Varying a minibinder against a Pseudomonadota thioesterase

The target is a thioesterase from Pseudomonadota.

Target sequence: MVFSFETNVLPEWIDYNGHMRDSYYGLVFSLAVDAFQDEVGFDAAYRKRTGCTIYLLEDHKFFLREVKEGTRIRIETRIIGCDHKRFHLHMQMFDGTALASVGEFMELHVCQHPQPHAMAMPEEILQKLLSSRLSEGEAAALPGQSRRLSL

Starting binder: MILYRQVYYYAELENGKLVAKAIEYGIEEGEDGLIYYYSKPSDDEEELKEFLRLFKKYHSRPIR

Every structure and every effect on binding described here comes from computation, not experiment.

Round 1. Does the binder change F51D tend to improve or spoil binding? Prediction: it spoils it badly.

F51 sits on the binder's helix and rests against target residues F62, F63 and L64. With aspartate there, the binder has no reliable modelled position on the target. The likely reason is that a small, charged side chain cannot cover this greasy patch as an aromatic ring does, and is costly to bury. The starting design remains the current lead, the one each new variant is built on and compared with.

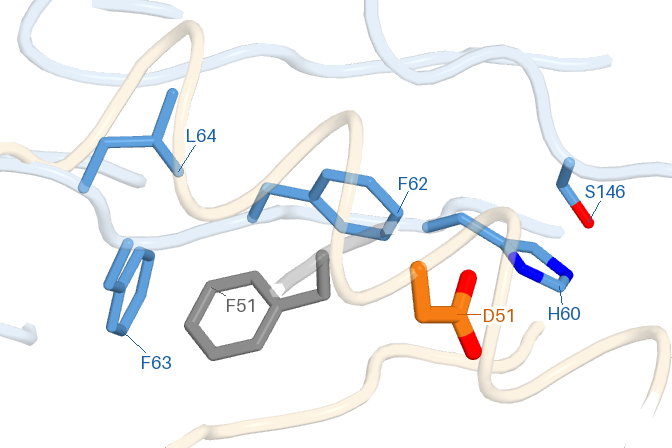
F51D laid onto the earlier design's pose, with the old side chain in gray, the new one in orange and target residues H60, F62, F63, L64 and S146 in blue. Throughout, dashed lines are the polar contacts of just the one model drawn; the text counts only contacts that most of the models share.

Round 2. Could L3W+Q6Y boost binding to the target? Prediction: no, it likely reduces binding.

Both positions lie on the binder's first strand, where L3 grazes target L57 and Q6 leans on target D59. The variant cannot be placed with confidence. Two bulky rings may crowd this strand, which pairs with a strand of the target, but their effects cannot be separated. Neither is kept.

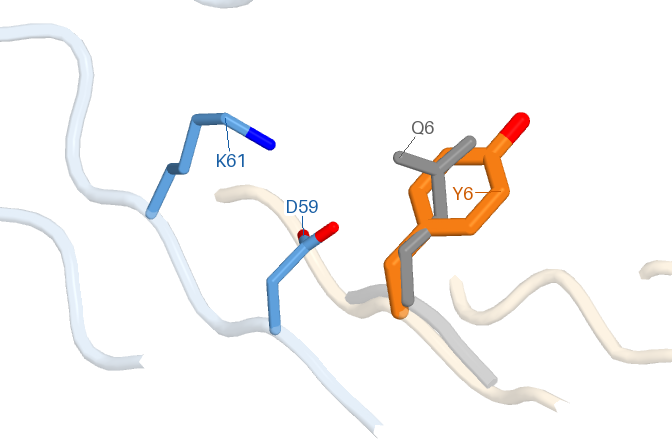
Q6Y beside target residues D59 and K61.

Round 3. Does L3K+E24R damage the interface? Prediction: yes, binding likely suffers.

Binder L3 has only its light touch on target L57, while E24, on the binder's second strand, forms a salt bridge with target R148. No dependable pose emerges for the variant. Arginine at 24 would turn an attraction into a repulsion, a plausible cause, though the lysine may contribute too. The current lead stands.

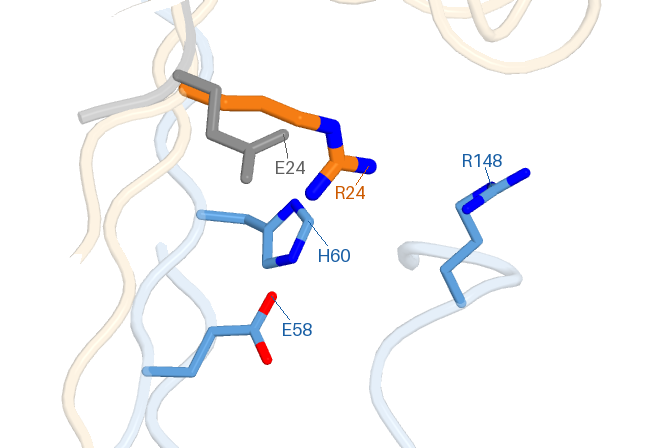
E24R with target residues E58, H60 and R148.

Round 4. Up, down or flat: how does R64H affect binding? Prediction: flat.

R64, the binder's last residue, only brushes target D15 and N17, and histidine makes no lasting contact. A hydrogen bond from binder R61 to target H19 also disappears, suggesting that these tail contacts matter little. The change is not kept.

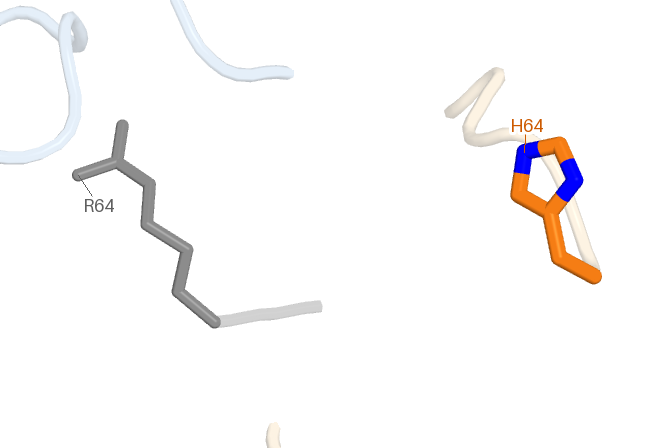
R64H, with the old binder laid onto the new pose and no target residue near enough to draw.

Round 5. Is Y8D more apt to improve binding or spoil it? Prediction: it tends to improve it.

On the binder's first strand, Y8 lies against target K61 and F63. Aspartate keeps the contact with F63 and forms a salt bridge with K61, which seems to outweigh sitting near the like charge of target D59. Elsewhere, binder D44 gains a salt bridge with target R148, and binder R61 loses its hydrogen bond to target H19. The Y8D variant becomes the current lead.

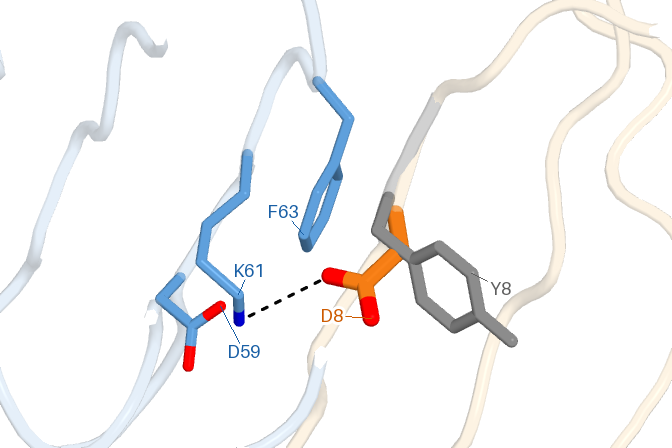
Y8D with target residues D59, K61 and F63.

Round 6. Could R5I+Y10M strengthen the binder's hold? Prediction: no, it likely weakens it greatly.

R5, on the binder's first strand, makes backbone hydrogen bonds with target L57 and D59 and a salt bridge with target E58. Further along, binder Y10 just reaches target F63. The variant has no trustworthy pose. Isoleucine cannot replace the charge pairing, which makes R5I the likelier culprit, but it is not tested alone. Both changes are dropped.

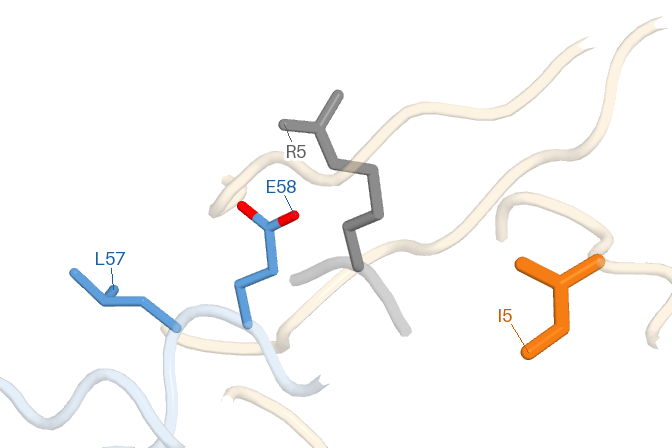
R5I laid onto the earlier design's pose, beside target L57 and E58.

Round 7. Does E46D harm the interface? Prediction: no, binding likely holds.

In the current lead, E46 on the helix forms a salt bridge with target R147. Aspartate has the same charge but is one carbon shorter, and it keeps no consistent contact. That bridge appears dispensable, perhaps because water competes well for such charges. With nothing gained, E46 stays.

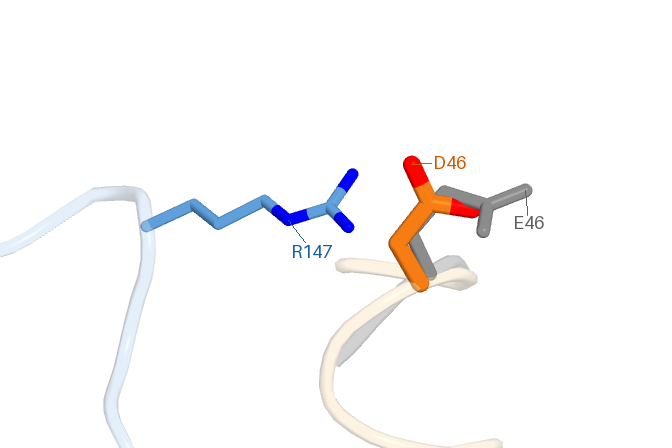
E46D near target R147.

Round 8. Does P62Y send binding up, send it down or leave it flat? Prediction: flat.

P62, in the binder's tail, has no stable contact, whereas tyrosine lies against target F63, L64, R65 and E66. The added packing brings no predicted benefit, and the contacts do not explain why. The current lead keeps its proline.

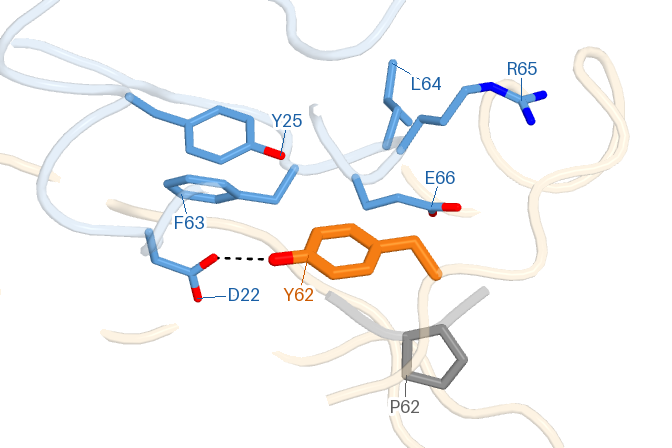
P62Y with target residues D22, Y25, F63, L64, R65 and E66.

Round 9. Does I63L tend to help or hurt binding? Prediction: it seems to do neither.

Binder I63 rests on target F63 and R65. Leucine, the same size but differently branched, gives up those contacts, while binder H59 gains a hydrogen bond to the backbone of target L64. The two effects may cancel, or both may be minor. The change is set aside.

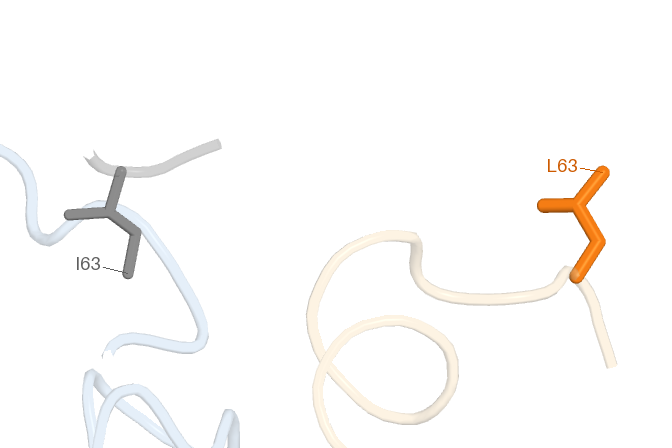
I63L, with the old binder laid onto the new pose and no target residue within drawing range.

Round 10. Could R64H boost binding now that Y8D is in place? Prediction: no, binding likely stays level.

In this lead, binder R64 forms a salt bridge with target D22, and histidine again finds no regular partner. The arginine has different partners in different models and can be replaced in both, which suggests a mobile chain end that contributes little. The current lead is unchanged.

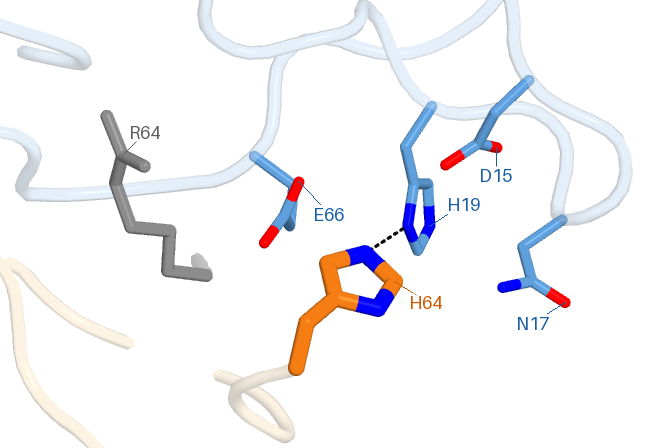
R64H, with the old binder laid onto the new pose and target residues D15, N17, H19 and E66 shown.

Round 11. Would Q6D damage the interface? Prediction: yes, binding likely suffers severely.

Here Q6, on the binder's first strand, makes only glancing contact with target D59 and K61, yet the aspartate variant cannot be placed reliably. A negative charge close to both target D59 and binder D8 may unsettle the strand pairing. Even a lightly engaged position can be particular about its side chain, and Q6 stays.

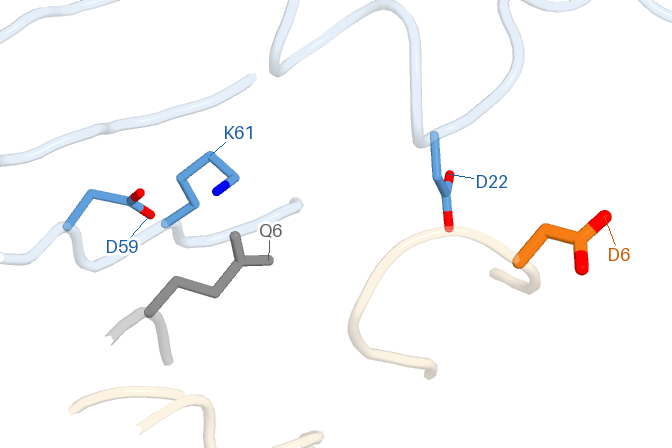
Q6D laid onto the earlier design's pose, with target D22, D59 and K61.

Round 12. Up, down or flat: what does Y25S+E47M do to binding? Prediction: up.

Position 25, on the binder's second strand, has no persistent target contact as either residue. On the binder's helix, E47 touches target S146 and hydrogen bonds to the backbone of target R147. Methionine trades that bond for broader packing against target F62, S146, R147 and R148. Its long, nonpolar side chain plausibly suits the ring and the arginines' carbon stems, although an indirect effect of Y25S cannot be excluded.

Other contacts shift as well. Binder D8 now lies against target K61, binder E46 gains a salt bridge with target R148, and binder H59 bonds to the backbone of target L64, while binder D44 loses its packing on R148. Both changes join Y8D in the current lead.

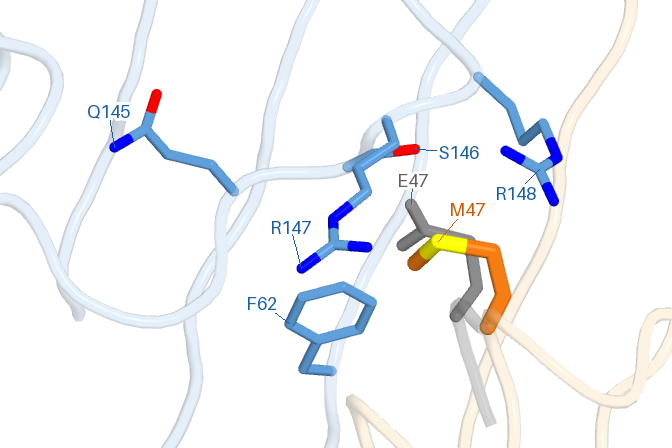
E47M with target residues F62, Q145, S146, R147 and R148.

Round 13. Does Q6D+F51Y tend to improve or spoil binding? Prediction: it spoils it badly.

Like the glutamine before it, binder D6 lies against target D59, now pairing like charges, though it also forms a salt bridge with target K61. Binder Y51 keeps the packing on target F62 and F63, adds target L64 and hydrogen bonds to the F63 backbone. Binder M47 loses touch with target R147, and binder Y58 with target P143. Since Q6D alone fares so poorly in round 11, it is the main suspect, and the effect of F51Y remains unknown. Neither is kept.

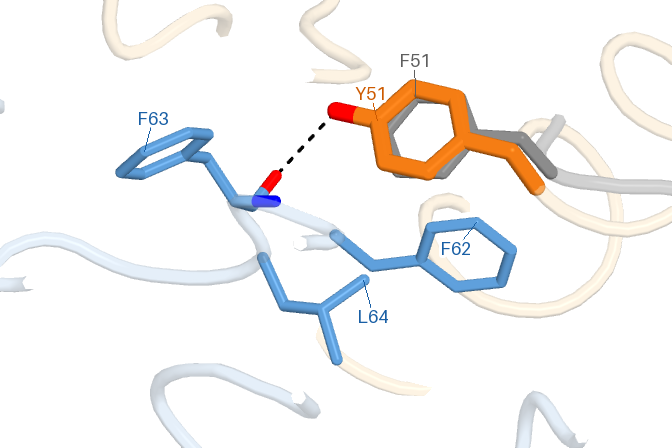
F51Y with target residues F62, F63 and L64.

Round 14. Could Y10M+M47Q boost binding? Prediction: no, it likely reduces it.

Binder position 10 skims target F63 either way. At binder position 47, glutamine retains target S146 but loses F62, R147 and R148. The salt bridge from binder E46 to target R148 goes too, as does the contact of binder Y58 with target P143. This points to a polar amide being a poor substitute for methionine, though Y10M is not ruled out. The current lead stands.

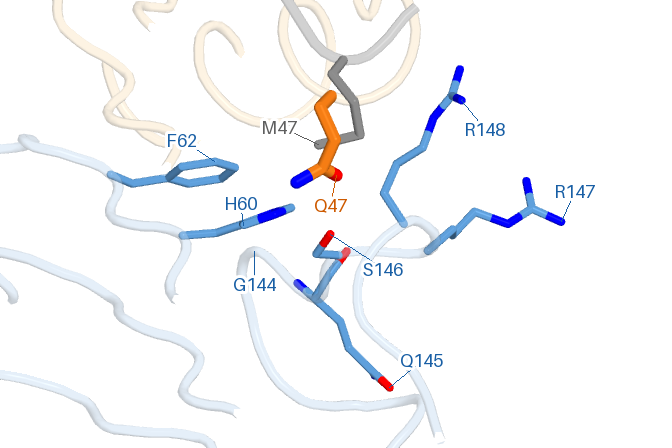
M47Q with target H60, F62 and the loop from G144 to R148.

Round 15. Does Y4F weaken the interface? Prediction: no, binding likely holds.

Y4, on the binder's first strand, covers target L56, L57 and E58 and hydrogen bonds to target D59. Phenylalanine keeps the packing without that bond. Meanwhile, binder Q6 picks up a hydrogen bond to D59, and binder M47 loses contact with target S146. The hydroxyl seems optional, possibly because Q6 compensates. Y4 is retained.

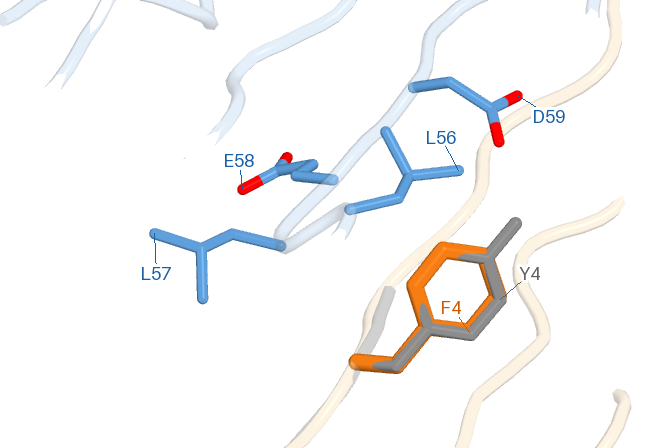
Y4F with target residues L56, L57, E58 and D59.

Round 16. Up, down or flat: where does M47L take binding? Prediction: down.

Leucine at this helix position touches only target S146, giving up F62, R147 and R148. Binder E46, Y58 and H59 also lose their respective contacts with target R148, P143 and L64. Being nonpolar is apparently not enough, and branched leucine may lack methionine's reach and flexibility. M47 stays.

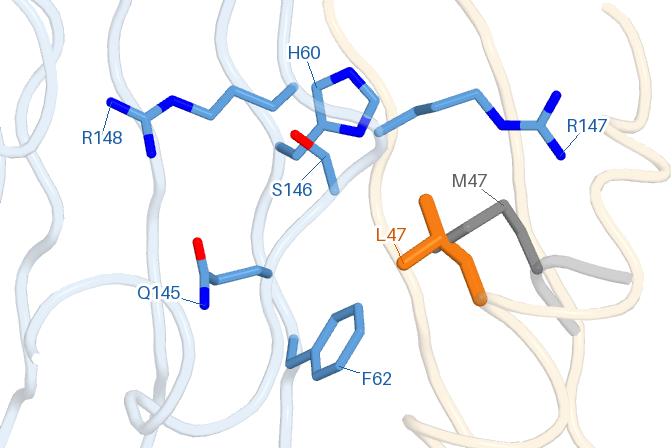
M47L with target H60, F62 and the loop from Q145 to R148.

Round 17. Is I63V likely to improve or spoil binding? Prediction: it seems to do neither.

In the current lead, I63 in the tail has no settled contact with the target, and neither does the smaller valine. Binder S60 gains a hydrogen bond to target R65 and binder M47 slips off target S146, with no clear net effect. The change is not carried forward.

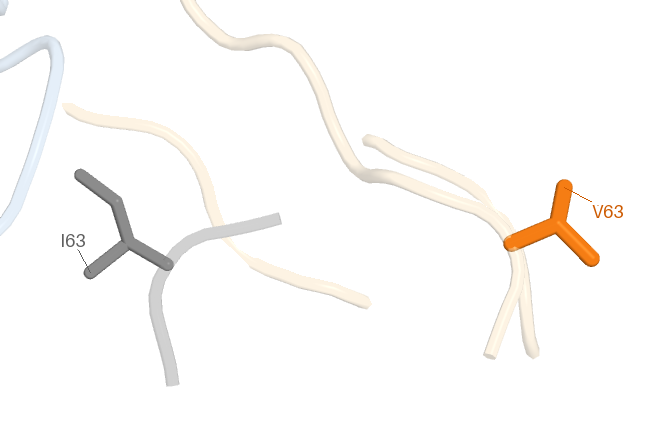
I63V, with the old binder laid onto the new pose and no target residue close enough to show.

The best design of the series is Y8D+Y25S+E47M. It has a confidently modelled interface and is predicted to bind far better than the starting design.

Final binder: MILYRQVDYYAELENGKLVAKAIESGIEEGEDGLIYYYSKPSDDEEMLKEFLRLFKKYHSRPIR

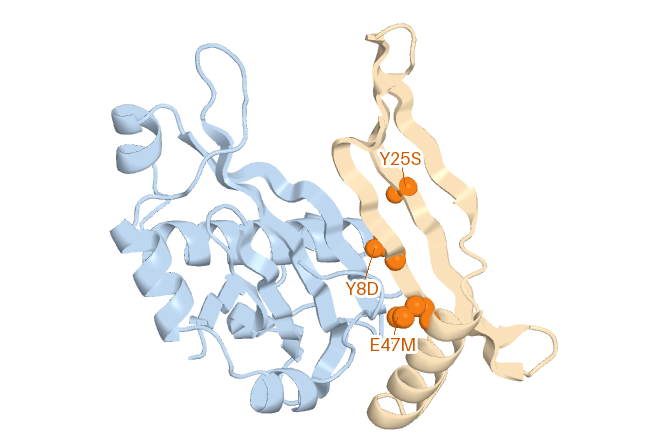
The final complex, with the target in pale blue, the binder in pale orange and the side chains that differ from the start as orange spheres.

For this target, the predictions favor a binder that lays a strand alongside target residues L57 to F63, held by backbone hydrogen bonds from binder R5, V7 and Y9. Along that strand they favor an aromatic ring at position 4, with or without a hydroxyl, an arginine at 5 facing target E58, a neutral glutamine at 6 beside target D59, and an aspartate at 8 to pair with target K61.

On the binder's helix, they favor nonpolar cover for target F62, F63 and L64, supplied by F51 with L54 and F55 nearby, while Y58 reaches target L99 and P143. At binder position 47, the best design has a long, flexible methionine spanning target F62 and the S146 to R148 loop. Acidic binder residues D44, E46 and E50 meet that loop's arginines, though at least one such bridge appears expendable.

The predictions argue against aspartate at binder positions 6 and 51, and against leucine at 47. Less directly, because the changes come in pairs, they warn against glutamine at 47, bulky rings at 3 and 6, removing the charge at 5 and reversing it at 24. Changes at binder positions 62 to 64 leave predicted binding level even when contacts come and go, so the strand and the helix appear to carry the interface.